User: The binder, an antibody Fv, covers a largely helical patch and its neighbouring loops on a DUF4158 domain-containing protein from Enterobacterales.

Target: MLALPEDELTLTRMTYFSEQDVALINAYRKSENKMGFAVLLFCLRSIGFIPDINSPHPVSLLKSIASRLNLSDEFWQDYALGRDTTWREHLTELYRYINLRTFTKQIQQDCIGHLIPLATRTDKGILLAEELLDYFQQNCIIISGMEVLDRTCAEAMASGDKQVFTALNTQLTPKHKTALDSLLSSPNNQLTG

Starting heavy chain (HC) and light chain (LC): VH: EVQLQESGPGLVQPSQSLSITCTVSGFSLTDYIVHWVRQSPGKGLEWLGVIFSSGSELYNAAFISRLSISKDNSKSQVFFKMNSLQTNDTAIYFCVRIGDGAEDETYWGQGTLVTVSA VL: DVLMTQTPLSLPVSLGDQASISCRSSQTDFYFDANNFLEWYLQKPGQSPKLLIYKVSNRFSGVPDRFSGSGSGTDFTLKISRVEAADLGVYYCFQDLPGLRTFGGGTKLEIK

Here is the predicted structure of the unmutated complex.
Amino acid sequence: MLALPEDELTLTRMTYFSEQDVALINAYRKSENKMGFAVLLFCLRSIGFIPDINSPHPVSLLKSIASRLNLSDEFWQDYALGRDTTWREHLTELYRYINLRTFTKQIQQDCIGHLIPLATRTDKGILLAEELLDYFQQNCIIISGMEVLDRTCAEAMASGDKQVFTALNTQLTPKHKTALDSLLSSPNNQLTG
Amino acid sequence: EVQLQESGPGLVQPSQSLSITCTVSGFSLTDYIVHWVRQSPGKGLEWLGVIFSSGSELYNAAFISRLSISKDNSKSQVFFKMNSLQTNDTAIYFCVRIGDGAEDETYWGQGTLVTVSA
Amino acid sequence: DVLMTQTPLSLPVSLGDQASISCRSSQTDFYFDANNFLEWYLQKPGQSPKLLIYKVSNRFSGVPDRFSGSGSGTDFTLKISRVEAADLGVYYCFQDLPGLRTFGGGTKLEIK
């Protein structure tokens, strides 16, 4: 569930719709379509995830959007009750309107490549996740949920670890490997300083 | 009851433009969209494009340079125009309202045959 | 630029046989699996296509339970457990995702 500020002024600023946004929303005749389209627009633009139409949204968010549009927040219920085709069509229109890119395998590979340098320097997944979220915002990329973030970060960490192991192997000379073996086999396991 | 009906020219010469009108009833173009699909013996069914309730358009990339779709909500009509026709554009052209869920039918127009002949 | 590859192009059967039709998408956006809206249509001669399966595996109202859909990611299958004469015709898969709308090339189910 999205954690939203509770003060009315901050929430009002977050749910701002431009004149162009309002014109697009009002092109729909039915109030449930106006309300649903507006909620989707907010989620895509402000959150960066594809909304789950079946998940609850905060009542304060729904009321703020509805108030801005002179609608009842109850129209979200009518929209959410199983208009899968309508929901997909509205998402397609909105992706074009706000110029969003969906998360593809090519984009995943680009994200992994972007993360690998950081992945070789840290084992803290939160730093990778923060970098990946910045990358999504900078490149207008939208994802289906947090699982995409987790999988992409995990793949980048695995690729980073592989690069570190490969570099160590190519830099170890036969003499270094022989010296390490001799140290382990020596009757006098002394290190002299 | 939901109905869609295409009206087109039948025969078109190469390099000319195609115009088809889809007239709908039983639903509003401000709340539902109409998809355009064609069917040819060589390629089967091909999705061509759509105009959204807002008036925004989306086209199949293979047709984007020569296809335009528009509508008149008050007349319940969607207009399909394709330029620079060639003989391989010979097909049955349909307008379609795709169904929503387990109980809502996908409604196809009867189709209009367009023959492109030199 | 999504391509839906449907196999086989022609599937001759005897009545009562089991039939299997495959559809593969060149779209590799596997992060849309939960929202992957793949549909199967049957078109009989002289008729418009009729919906059989939506959202990969859900039978449309009135479709017999001998039809089943399955698959995930890029690979999808329609199975008919016991083919009847009413099942003959051309089958199409269709992927209807945001920004992606593509039919397969079709599979003609016909008598041997």

What does that surface offer?

Expert: It mixes charged target residues, including D84, R88, E89 and E93, with polar T85 and aromatic Y28, W87 and Y95. Numbering runs sequentially along each chain. All structures and binding outcomes here are computational estimates, and none has been measured.

User: Consider HC mutations T to Q at position 30, S to R at 54 and I to N at 98. Do they raise, lower or preserve predicted binding?

Expert: They lower it. HC S54 originally hydrogen-bonds to target E93, I98 rests against target T85, and T30 only grazes the surface. The variant has no reliable pose, so the cause is unclear.

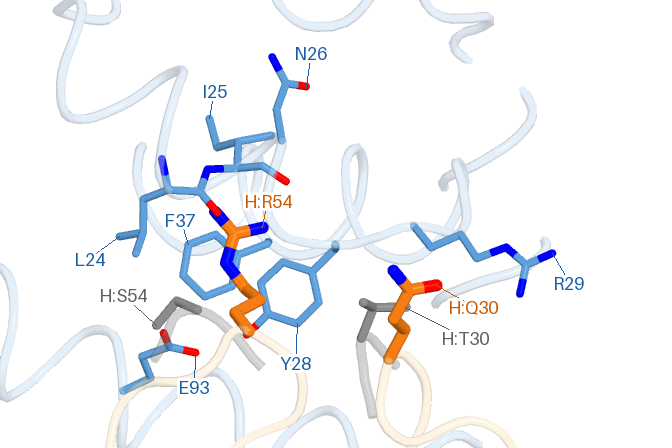
HC S54R and T30Q are overlaid on the earlier pose near target Y28, R29 and E93, with old side chains gray, new ones orange and target residues blue. The close-ups each come from a single predicted structure, whose polar contacts are dashed; the text goes by what most predictions agree on, which may be fewer bonds.

User: Would swapping the incumbent for S to H at HC position 54, with LC F to H at 32 and F to L at 37, improve things?

Expert: No, a predicted setback, again without a dependable pose. The mutations replace the serine bonded to target E93 and the rings against target I50, W87 and R88. Any could matter.

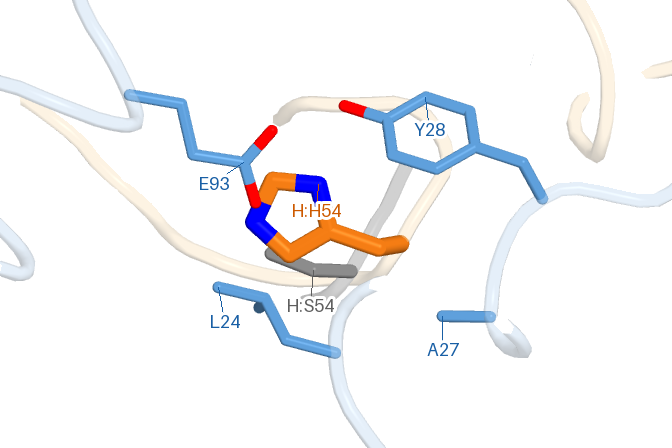
HC S54H is overlaid on the earlier pose near target Y28 and E93.

User: After D to E at HC position 31, with LC Y to L at 31 and F to Y at 32, how well does it bind?

Expert: Less well, by prediction. In the incumbent, HC D31 hydrogen-bonds to target N33 and the K30 backbone, while LC Y31 and F32 touch target F103 and I50. The new contacts are too uncertain to interpret.

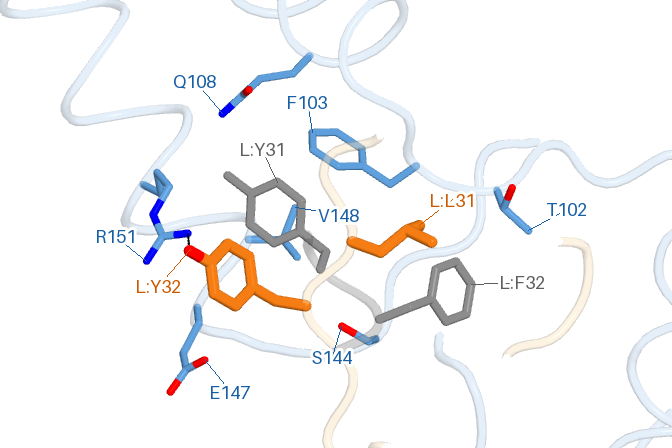
LC Y31L and F32Y appear near target F103, S144 and E147.

User: Consider HC F to P at position 52 and S to T at 53, with LC F to H at 37. What happens to predicted binding?

Expert: It falls sharply, and no trustworthy pose emerges. HC S53 originally meets target Y28, F52 covers target T92 and E93, and LC F37 lies against target W87 and R88. Losing those broad nonpolar phenylalanine faces may be costly.

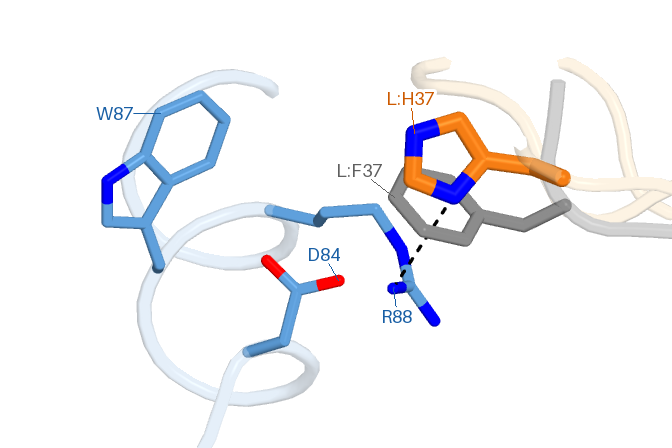
LC F37H appears beside target D84, W87 and R88.

User: Would HC L to Y at position 58 and G to A at 99, with LC F to L at 32, improve on the incumbent?

Expert: No, a lateral change is predicted. HC 58 moves from target R96 to T92, and LC 32 from target I50 to E147. HC 99 loses its backbone bond to target T85, but LC R101 gains a salt bridge to target E89, perhaps compensating.

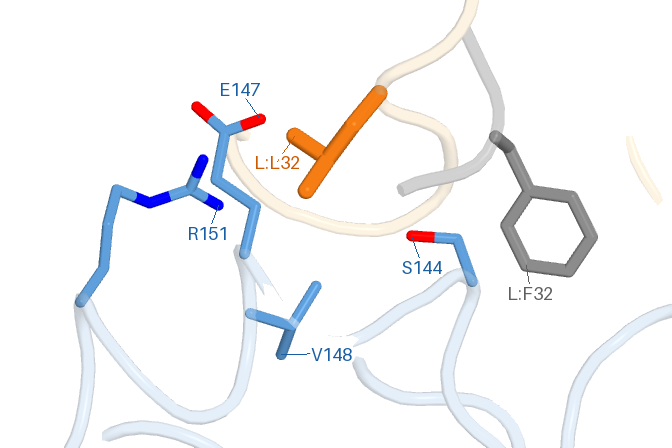
LC F32L appears near target E147 and V148, with the old binder overlaid on the new pose.

User: After HC I to A at position 33 and L to D at 58, how well does it bind?

Expert: Probably better, and this variant becomes the incumbent. HC A33 largely withdraws from target E89, while D58 touches target T92 as well as R96. HC S56 gains a hydrogen bond to target E93, although D31 loses its bonds to target K30 and N33. Less hydrophobic bulk beside charged residues may help, but neither mutation is isolated.

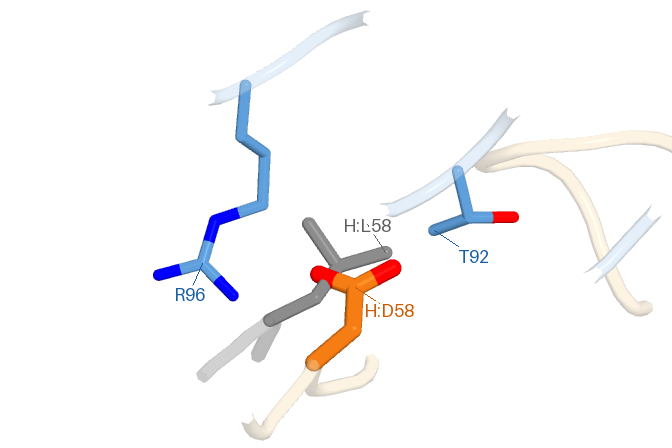
HC L58D appears beside target T92 and R96.

User: Consider HC D to E at position 31 and S to N at 54, with LC D to T at 96. Is predicted binding raised, lowered or preserved?

Expert: Greatly lowered, with no credible pose. The incumbent has salt bridges from HC D31 to target R29 and from LC D96 to target R88, plus the HC S54 bond to target E93. Neutral threonine cannot supply the charge that pairs with R88, one plausible cause.

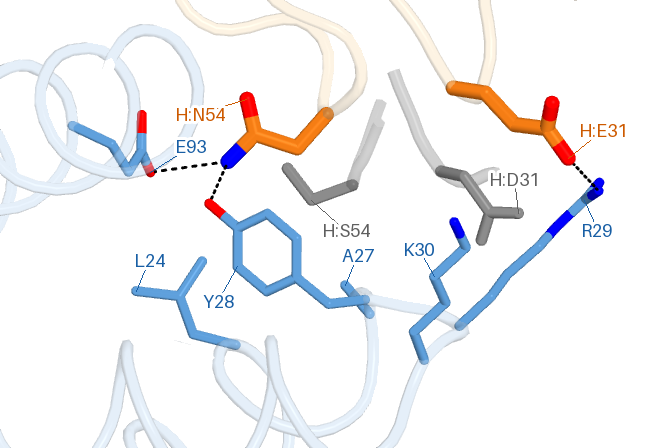
HC S54N and D31E appear near target Y28, R29 and E93.

User: Would G to A at HC position 99 with P to R at LC position 98 be an improvement?

Expert: No, a large predicted setback. LC P98 nestles among target R88, L91, T92 and Y95; arginine keeps only Y95 of these and reaches target I142 as the pose shifts. HC A99 retains the backbone bond to target T85 and appeared in an earlier neutral variant, so suspicion falls on the long, charged arginine.

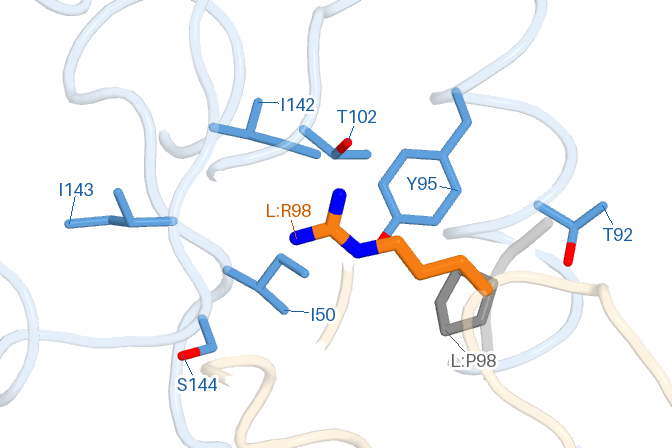
LC P98R appears near target T92, Y95 and I142.

User: After D to Y at HC position 100 and F to P at LC position 30, how well does it bind?

Expert: Probably about as well. HC D100's hydrogen bonds around target R83, T85 and T86 give way to tyrosine lying against target D84, T85 and R88, with a backbone bond to T85. Packing may offset the lost bonds. LC 30 loses only a glancing contact with target F103.

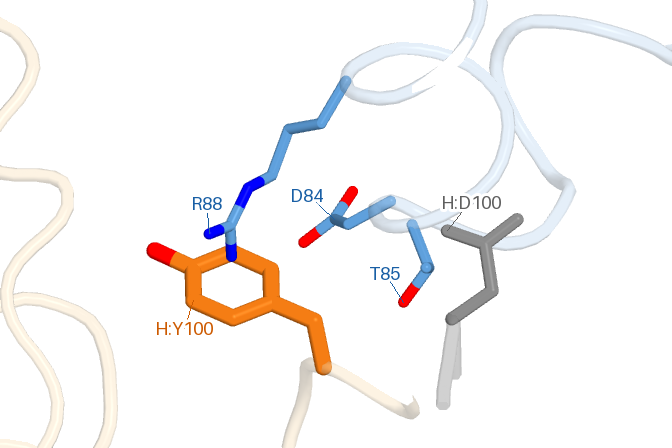
HC D100Y appears near target D84, T85 and R88, with the old binder overlaid on the new pose.

User: Consider HC I to V at position 98 and G to Q at 99. Which way does predicted binding move?

Expert: Down. Both positions keep their contacts with target T85, and glutamine adds target R83. Elsewhere, LC F32 leaves target I50 and LC P98 leaves target T92, but the previous variant tolerates those losses, so the contacts don't explain this result.

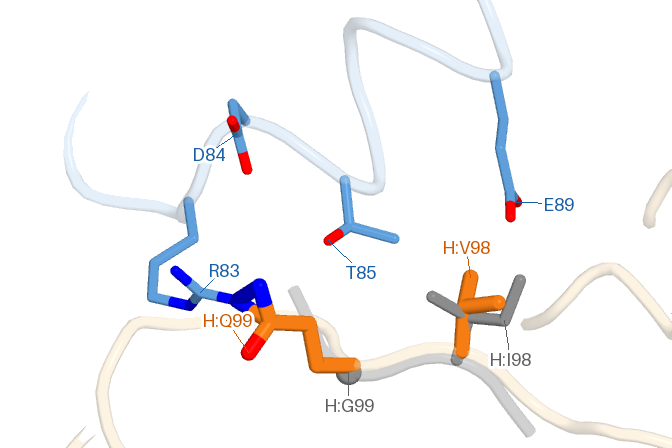
HC G99Q and I98V appear near target R83, T85 and E89.

User: Would HC D to K at position 100 and G to R at 101 beat the incumbent?

Expert: No, a major predicted setback, without a reliable pose. HC D100 bonds around target T85 and T86, and G101 skims target L81 and R83. Long, positive side chains near R83 could bring crowding and repulsion.

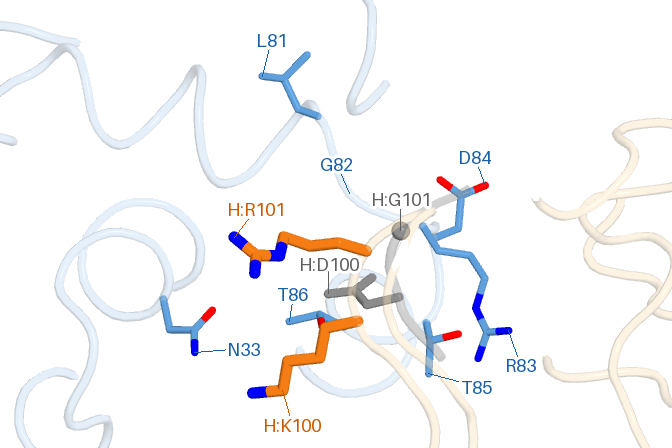
HC D100K and G101R appear near target R83, D84 and T85.

User: After HC S to E at position 53 and A to K at 102, with LC L to D at 97, how well does it bind?

Expert: Probably better, making this the new incumbent. HC S53 only brushes target Y28, whereas glutamate settles against it and hydrogen-bonds to target H90, despite the like charge of nearby target E89. HC 102 loses a backbone bond to target L81, and LC 97 has no lasting contact before or after. Glutamate's reach is a plausible explanation, though credit belongs to the set.

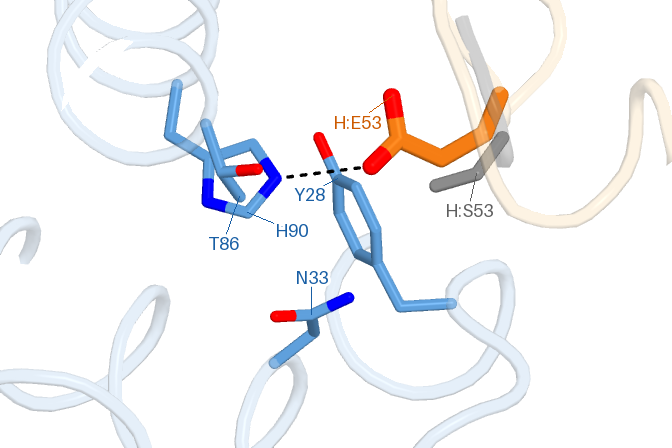
HC S53E appears near target Y28, T86 and H90.

User: Consider D to Y at HC position 100 and G to V at LC position 99. What is the predicted effect?

Expert: Binding is preserved. Tyrosine replaces a like-charge encounter with target D84 by packing against target D84 and R88, keeping the backbone bond to T85. LC 99 goes from grazing target T92 to touching Y95 and T102. HC I98 and G99 lose their contacts with target T85, possibly cancelling those gains.

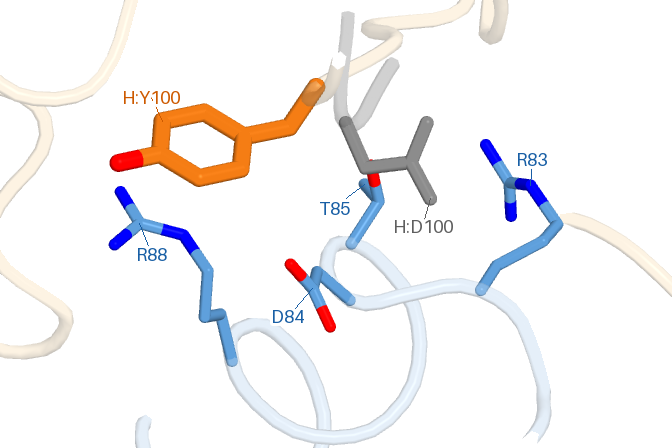
HC D100Y appears beside target D84, T85 and R88.

User: Would HC D to E at position 58 and G to I at 99 be a step up?

Expert: No, a large predicted step down. HC D58 touches target T92 and G99's backbone bonds to target T85, but the variant cannot be placed with confidence. Branched isoleucine may fit poorly where glycine sits.

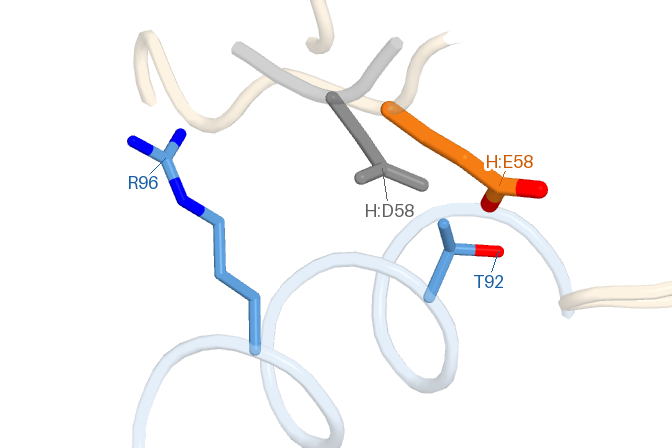
HC D58E is overlaid on the earlier pose near target T92 and R96.

User: After S to K at HC position 54 and R to A at LC position 101, how well does it bind?

Expert: Probably less well, even though lysine turns serine's hydrogen bond to target E93 into a salt bridge. LC 101 loses its hydrogen bond to target T92, and HC E53 now sits near the like-charged E93. Those costs may outweigh the new pairing.

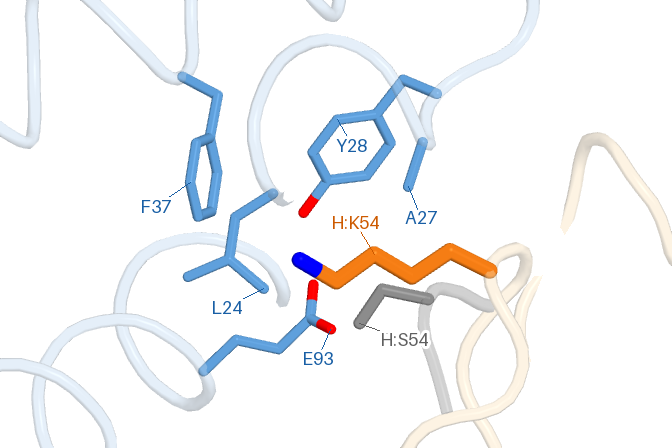
HC S54K appears near target A27, Y28 and E93.

User: Consider HC D to G at position 31 and D to S at 100. Do they raise, lower or preserve predicted binding?

Expert: They lower it steeply. Glycine gives up D31's salt bridge to target R29 and its contact with K30. HC S100 hydrogen-bonds to target D84 but loses the backbone bond to T85, which both tyrosine variants keep. Either loss could contribute.

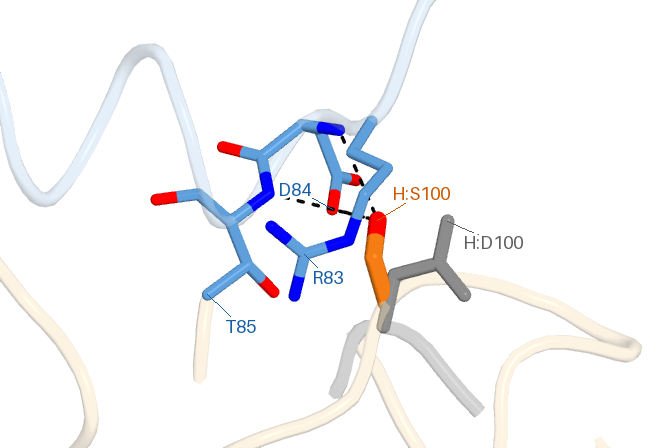
HC D100S appears near target R83, D84 and T85.

User: Which design comes out best?

Expert: The incumbent carrying HC A33, E53, D58 and K102 with LC D97. It is predicted to bind far better than the start, with a moderately confident interface.

Final sequences: VH: EVQLQESGPGLVQPSQSLSITCTVSGFSLTDYAVHWVRQSPGKGLEWLGVIFESGSEDYNAAFISRLSISKDNSKSQVFFKMNSLQTNDTAIYFCVRIGDGKEDETYWGQGTLVTVSA VL: DVLMTQTPLSLPVSLGDQASISCRSSQTDFYFDANNFLEWYLQKPGQSPKLLIYKVSNRFSGVPDRFSGSGSGTDFTLKISRVEAADLGVYYCFQDDPGLRTFGGGTKLEIK

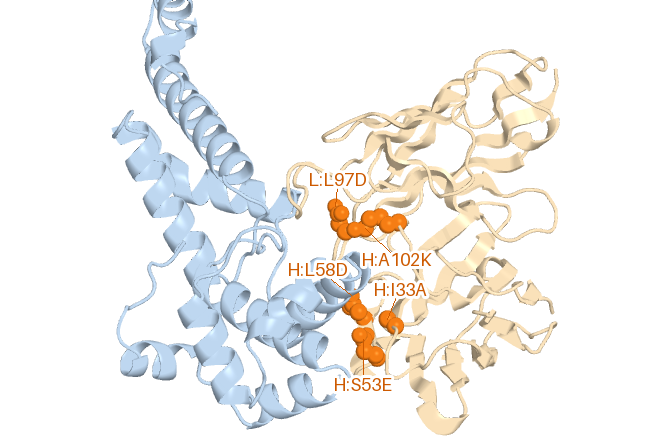
The final complex shows the target in pale blue, the binder in pale orange and side chains changed from the start as orange spheres.

User: What does this target want from a binder?

Expert: The predictions favor aspartates at HC 31 and LC 96 to pair with target R29 and R88. They favor phenylalanine at HC 52 against target E89, T92 and E93, phenylalanine at LC 37 against W87 and R88, and compact proline at LC 98 beside L91 and Y95. Serines at HC 54 and 56 bond to target E93, and the HC backbone at 99 and 100 holds target T85, with aspartate or tyrosine acceptable at 100. The improving variants bring a small residue to HC 33 and acidic ones to HC 53 and 58.

The predictions discourage larger residues at HC 54, anything beyond alanine at HC 99, arginine at LC 98 and positive charges at HC 100 and 101. Because every variant combines mutations, each single-position preference remains an inference.